# Reading the interface of a minibinder for a DUF2505 protein

A phenylalanine on one helix of the target, a DUF2505 domain-containing protein from Myxococcia, meets a cluster of nonpolar side chains from an 85-residue, three-helix minibinder. What does the surface around that ring ask of a partner?

Target sequence: MPKLTINYSQDIETVYRFVTDVDVIKKRSESFGEKNIRIELDEAGGTKTITSTREIESDLPGFAKRLFNATNTIVERREWRDAGDKKTCKAHIDILKTPGSIDTNVTISPNGTGCTYDIEFEVTAKVPLIRKKLEEFVAKTTMEGVRDEHDYNQREIDSAG

Starting binder: SKHLNMTRRISVILDIFKTGAEMEKTAYQIKAAPKGSEESRRLKRELHALADVLFDLVVRLAPKKKDDVRQLVREIVDILLKYAA

Backbone model:
């Protein structure tokens, strides 16, 4: 299962408020060009549940534009819980009319005056003949891409001082 | 943008899975078609066209690994053609 660690200089409560703030989440989705965004927050039994439905435009090449819908509808459910001095999240991302899903596990742990954000994810392709080939490569390349993005963002944060 | 953020990465992954599912559907259709028929040849051409789409999508996830992506797509086509034989 691919895993990435992000180090924040902000404390765990600050990061937790940021990643669970519905307005912040919606604004970020809008900045990425996502459409028809619906986000709901529910708090019950020590769990903060965030559900999100949104549309992402497909950038398909050539003749594939005629085979598939122009947009993907994404349904996401994130469940945040306290776990001692940590925060944990299990998330499931499902795509309507598409043979695939993504499951993530996040752990935010205190680290001095800051915190660490550990993310693990598993991609499931419901394509029985080629599933292992696709899942293995997608997982490997996603991990590398997320690490590259983190390294870039860390460099930008460091240079901003 | 220089970097593929996680939202855009998820969108590409979804399109990869849709393309893969269409390739499997095409392979099932090749297996059902009469061997040596024009329908079988047309479906094989369609499978290779979908393979080109798959290549384009997967290379977006790993733009520095074009050769690895090409090998992956070739292996997928081989699996599907062997199934359809």
């Amino acid at each position: 299962m691919p895993k990435l660690t992000i180090n924040y200089s902000q404390d765990i409560e600050t990061v937790y408020r940021f990643v669970t703030d519905v307005d912040v989440i919606k604004k970020r989705s809008e900045s990425f060009g996502e459409k028809n965004i619906r986000i709901e927050l529910d708090e019950a039994g020590g769990t903060k549940t965030i559900t999100s439905t949104r549309e992402i435009e497909s950038d398909l090449p050539g003749f594939a534009k005629r085979l598939f819908n122009a947009t993907n509808t994404i349904v996401e459910r994130r469940e945040w819980r306290d776990a001692g001095d940590k925060k944990t999240c299990k998330a499931h991302i499902d795509i309507l009319k598409t043979p695939g899903s993504i499951d993530t596990n996040v752990t935010i742990s205190p680290n001095g005056t800051g915190c660490t954000y550990d993310i693990e994810f598993e991609v499931t392709a419901k394509v029985p003949l080629i599933r292992k080939k696709l899942e293995e490569f997608v997982a490997k390349t996603t991990m590398e891409g997320v690490r590259d993005e983190h390294d870039y963002n860390q460099r930008e944060i460091d240079s901003a001082g | 943008s220089k970097h593929l953020n996680m939202t855009r990465r998820i969108s590409v992954i979804l399109d990869i899975f849709k393309t893969g599912a269409e390739m499997e559907k095409t392979a099932y259709q090749i297996k059902a078609a009469p061997k040596g028929s024009e329908e079988s040849r047309r479906l094989k051409r369609e499978l290779h066209a979908l393979a080109d789409v798959l290549f384009d999508l997967v290379v977006r996830l790993a733009p520095k690994k074009k050769d690895d992506v090409r090998q992956l797509v070739r292996e997928i086509v081989d699996i599907l053609l062997k199934y359809a034989a």

The ring is target F137. All structures and outcomes here are computed rather than measured, so read every effect on binding as a prediction. Each variant mutates the binder, starting from the best design so far, and is compared with that design.

## N5D/L50S

What happens when a loop asparagine becomes aspartate and a helix 2 leucine becomes serine? Predicted affinity decreases, and the starting design stays. Binder D5 still rests against target F32, but S50 gives up leucine's contact with target F63. Lost nonpolar contact may contribute, though the new charge could also be responsible.

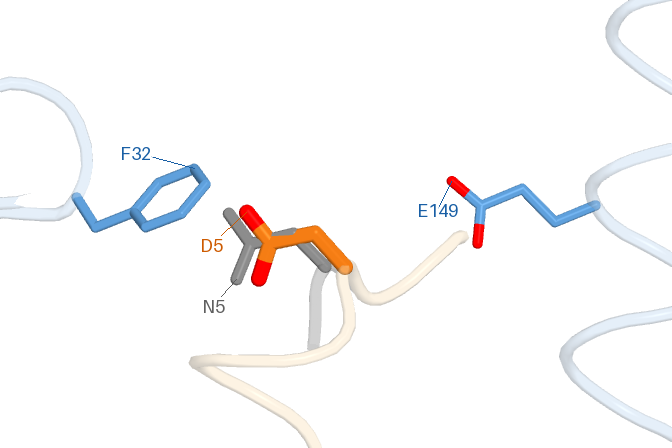
N5D beside target F32 and E149, with the old side chain gray, the new one orange and target residues blue. The close-ups each come from a single predicted structure, whose polar contacts are dashed; the text goes by what most predictions agree on, which may be fewer bonds.

## E22F

Does an aromatic ring in place of this helix 1 glutamate matter? The ranking hardly moves, and E22 stays. Binder F22 keeps target F68 and adds L67, while binder V53 and D56 lose target P61. The gains and losses may cancel.

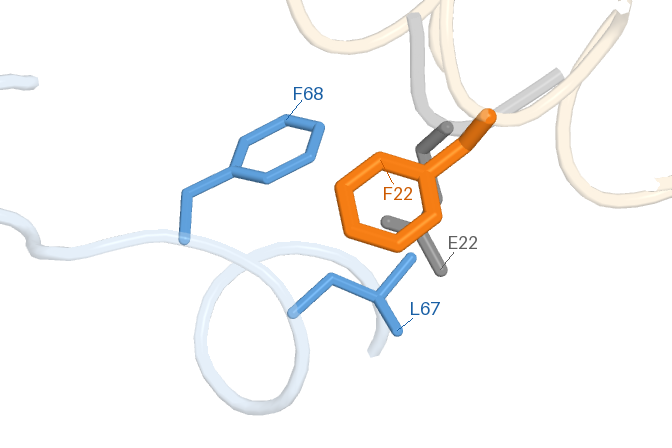
E22F with target L67 and F68.

## F17E/K65W

How does the binder fare with glutamate in helix 1 and tryptophan in the loop after helix 2? It is expected to be a weaker binder, so neither mutation is kept. Binder F17 lies among target G100, V123, A125 and L134, whereas E17 reaches only A125. Binder W65 leans on target K140, where lysine only grazed E144. A charge probably suits the nonpolar pocket poorly, but the two effects are not separated.

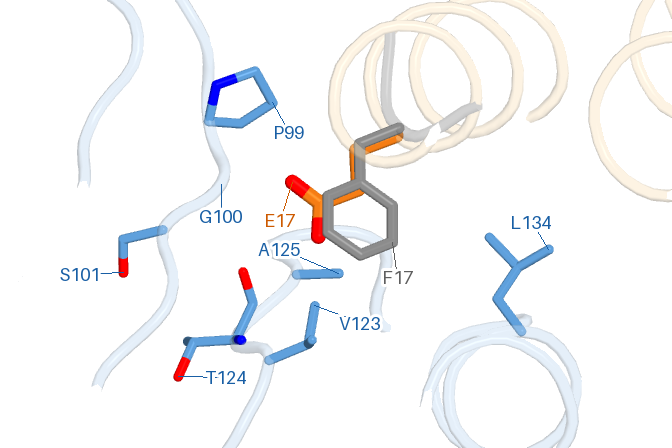
F17E among target G100, V123, A125 and L134.

## E24V/V58M

What follows from valine in helix 1 and methionine in helix 2? The modelled interface improves, and both mutations are carried forward. Binder V24 gives up glutamate's hydrogen bonds to the backbone of target L129 and I130 but still touches P128 and I130. Binder M58 keeps valine's contact with target F137, and binder L61 joins it there. Removing a charge from beside a greasy loop may help, as may a fuller fit around the ring.

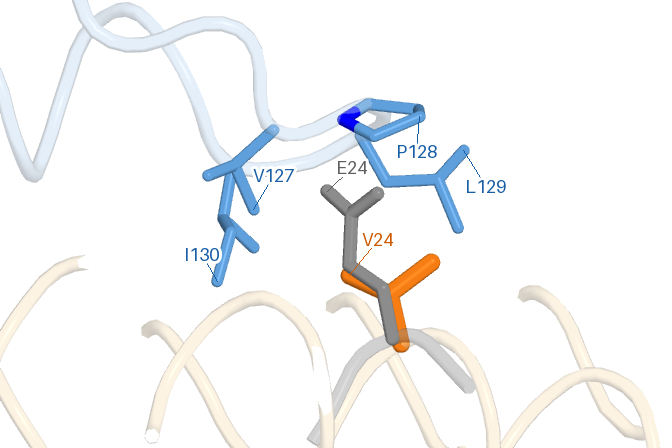
E24V against target V127, P128, L129 and I130.

## I10V

Does trimming one carbon from this helix 1 residue register? Predicted affinity is essentially unchanged, and I10 remains. Isoleucine touches target I74, while valine touches I95, plausibly an even trade between nonpolar partners.

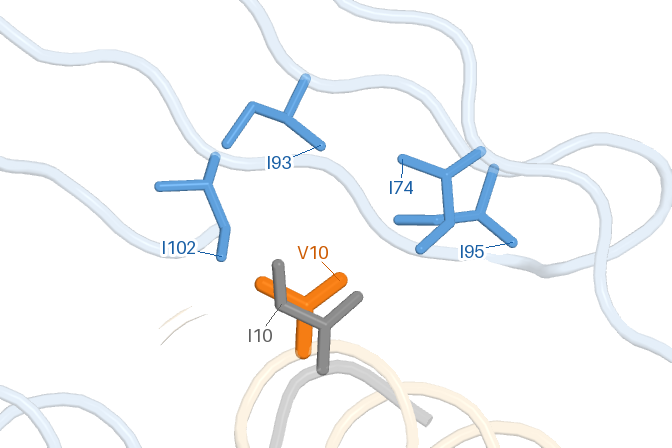
I10V near target I74, I93, I95 and I102.

## A62V

What about a larger side chain in the loop after helix 2? The variant ranks about level and is set aside. Either residue meets target F137, so the added bulk seems to offer little. Elsewhere, binder I16 gains that ring as binder R9 loses a hydrogen bond to the backbone of target T141.

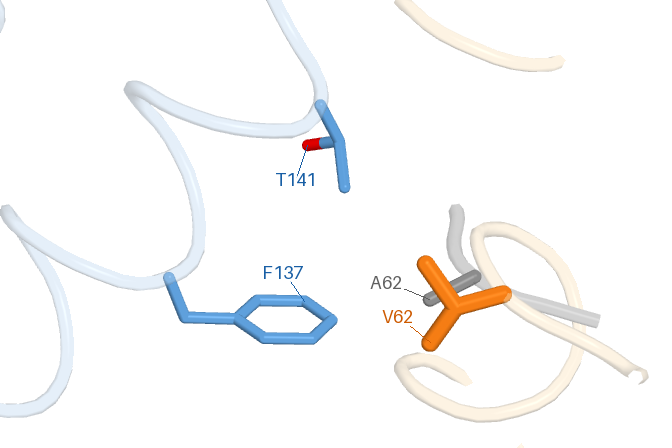
A62V beside target F137 and T141.

## S11H/Y83I

Where do histidine in helix 1 and isoleucine in helix 3 leave the design? The modelled interface holds steady, and neither is adopted. Binder H11 trades serine's hydrogen bond with target N72 for one with E34, while binder T7 loses its own bond to E34. Binder I83 touches target L129 as tyrosine did. Contacts appear to be redistributed without net benefit.

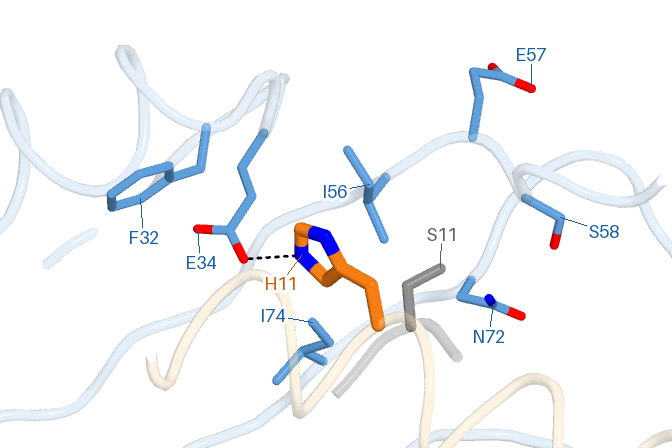
S11H with target E34, I56 and N72.

## F17H/T19K

How do histidine and lysine fare together in the middle of helix 1? Predicted affinity decreases sharply, and both are discarded. Binder H17 forms a hydrogen bond to the backbone of target P99 but loses V123 and V138. Binder K19 settles against target F68, which threonine only brushed, and binder D15 loses target S58 and L60. As with F17E, a polar replacement may serve the pocket badly, although the rearrangement around K19 could share the blame.

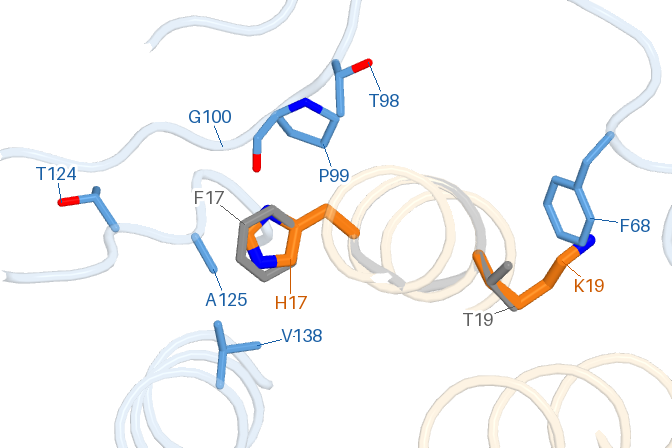
F17H/T19K near target F68, P99, A125 and V138.

## T7G/I10L

Suppose early helix 1 loses a threonine side chain and swaps isoleucine for leucine: what then? This variant ranks higher and becomes the best design so far. Binder G7 loses threonine's hydrogen bond to target E34 and only skims E34 and I56, while binder L10 keeps target I74. These contacts do not explain the gain, and neither mutation can be credited alone.

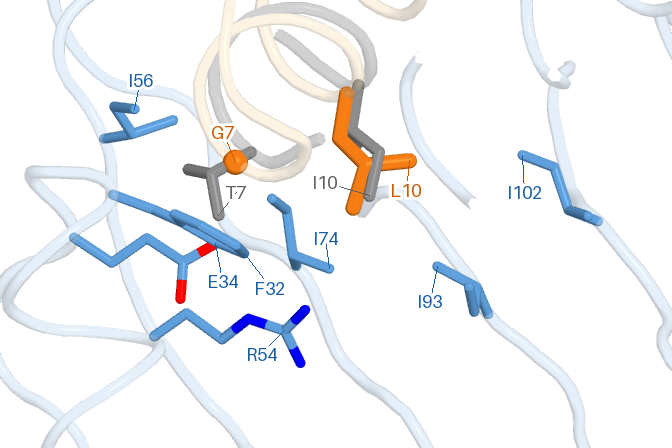
T7G/I10L facing target E34, I56, I74 and I93.

## L50M/V53L

Does reshaping two nonpolar residues on helix 2 change anything? Expected binding stays much the same, and the pair is dropped. Binder M50 loses target F63, while L53 keeps target F63 and A64 and adds P61. Either L53 compensates, or the contact at position 50 matters less than N5D/L50S suggests.

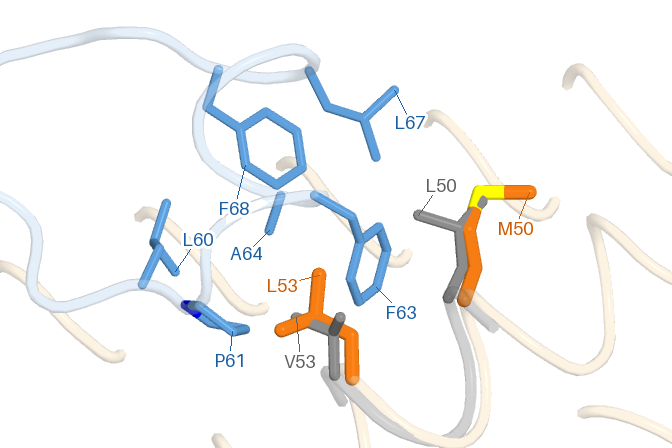
L50M/V53L beside target P61, F63 and A64.

## S11Y/K65W

What do large aromatics do in helix 1 and the loop after helix 2? The modelled interface deteriorates, so both are left behind. Binder Y11 exchanges serine's hydrogen bonds with target N72 for one with E34, and binder D15 also loses its bond to N72. Binder W65 lies on target K140 and T141, removing a close approach of like charges.

Disturbing N72 may be costly, though H11 makes a similar exchange without evident harm. K65W also appears in an earlier lower-ranked variant, so it remains a suspect.

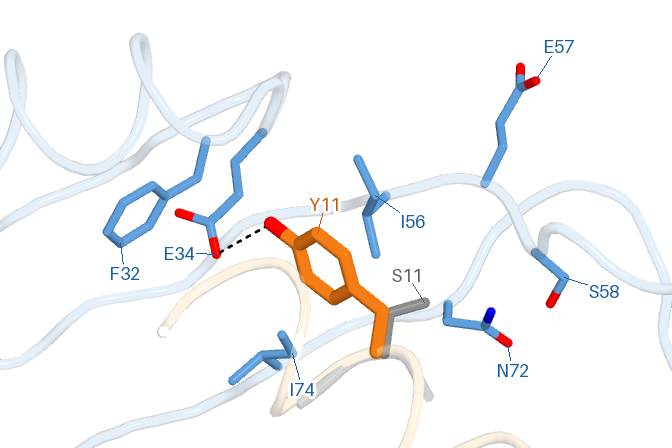
S11Y among target E34, I56, N72 and I74.

## L14G

What if a leucine in the middle of helix 1 loses its whole side chain? Predicted affinity increases greatly, and G14 is carried forward. Leucine sits against target N72, I95 and T98, which glycine scarcely reaches. Binder I13 now meets target I95 and binder R8 bonds to the backbone of target E57, although R8 loses target I56 and binder F17 loses target V123.

Glycine usually destabilizes a helix, yet here this mutation alone accounts for the gain. One reading is that leucine props the surfaces apart, and its removal lets the helix settle.

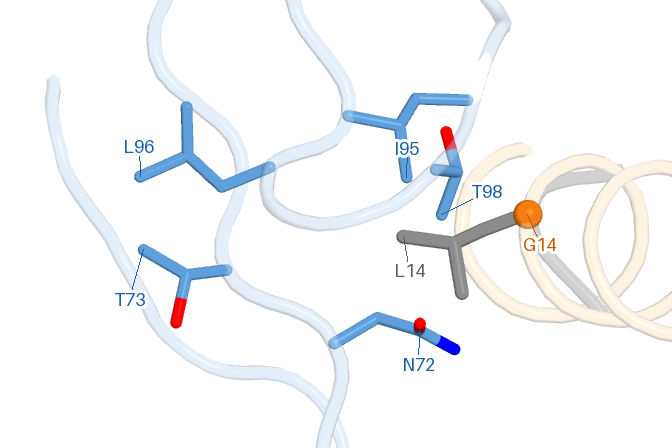
L14G opposite target N72, I95 and T98.

## K18R

Does arginine differ from lysine at this helix 1 position? The two rank alike, and K18 stays. Binder R18 preserves the contacts with target F68, N72 and T98 and adds hydrogen bonds to the backbone of L96 and K97. Those bonds may merely replace ones made with water.

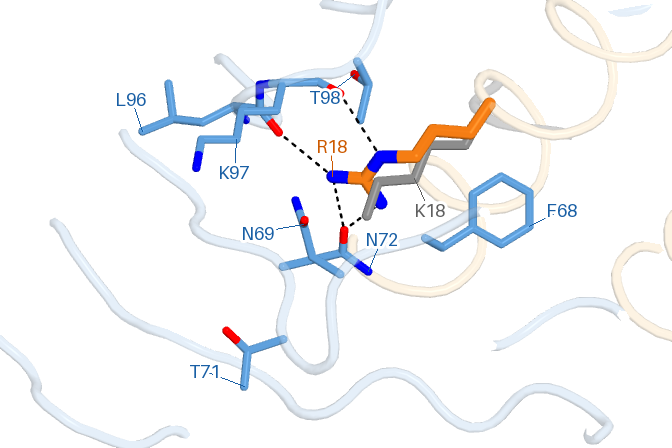
K18R with target F68, N72, L96, K97 and T98.

## G7S/R8Q

How does early helix 1 take to serine and glutamine? Predicted affinity shows little change, so neither is retained. Binder S7 contacts target F32 and hydrogen-bonds to E34, both of which glycine hardly reaches. Binder Q8 loses arginine's bond to the backbone of target E57. The effects may offset each other, or both may be small.

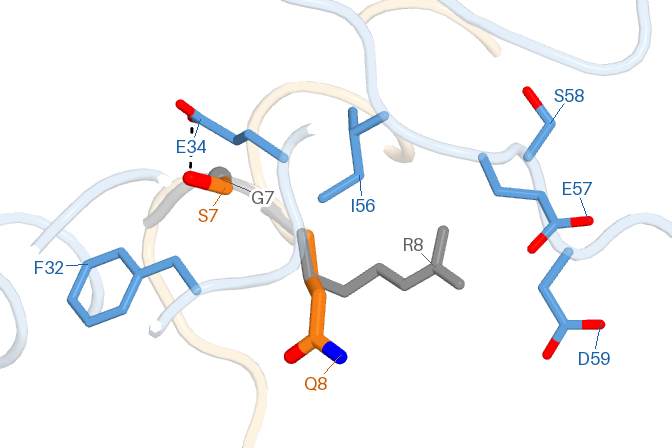
G7S/R8Q near target F32, E34, I56 and E57.

## A21L/R60G

What comes of adding bulk on helix 1 while removing an arginine from helix 2? The variant is expected to bind about as well, and it is not kept. Binder L21 rests on target P99, which alanine only grazes. Binder G60 loses arginine's salt bridge and hydrogen bond with target D59, but binder D15 gains a bond to the D59 backbone, perhaps compensating.

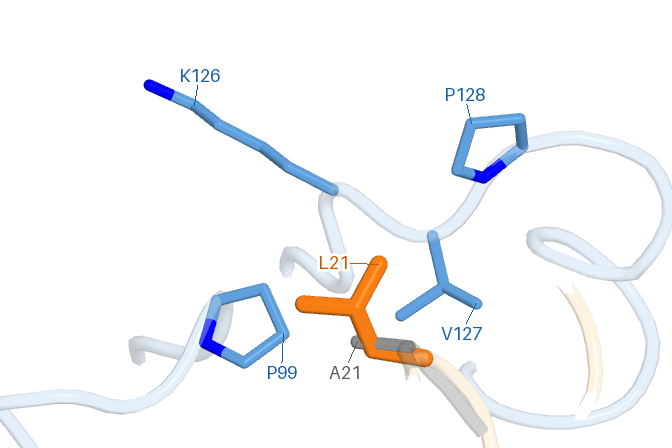
A21L beside target P99, V127 and P128.

## The resulting design

The best design overall carries T7G/I10L/L14G/E24V/V58M. It ranks far higher than the start, and its interface is predicted with confidence.

Final binder: SKHLNMGRRLSVIGDIFKTGAEMVKTAYQIKAAPKGSEESRRLKRELHALADVLFDLMVRLAPKKKDDVRQLVREIVDILLKYAA

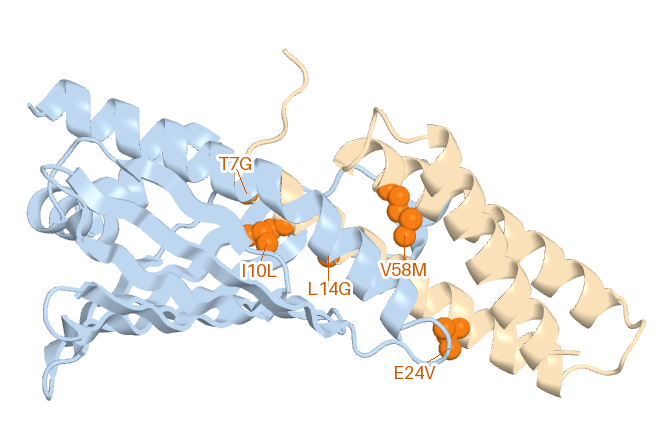
The whole final complex, with the target pale blue, the binder pale orange and side chains that differ from the start as orange spheres.

## What does this target want from a binder?

The predictions favor a first helix that combines nonpolar contact with room to sit close. Binder F17 supplies a nonpolar ring for the pocket at target A125, L134 and V138, while binder L10 and I13 meet isoleucines on the target's strands. Glycine at binder position 14 has the clearest support. G7 and L10 are favored as a pair, as are V24 and M58.

In the models, binder M58, L61, V69 and L72 surround target F137, and binder V24, I79 and L80 cover the loop from target P128 to I130. Binder L50 and V53 give target F63 nonpolar partners, while polar S11, D15 and K18 hydrogen-bond to target N72.

The predictions argue against leucine's bulk at binder position 14. With less certainty, because the mutations come in pairs, they also disfavor polar residues at position 17, N5D/L50S and S11Y/K65W. Extra hydrogen bonds alone need not raise predicted affinity, and overall fit appears to matter more.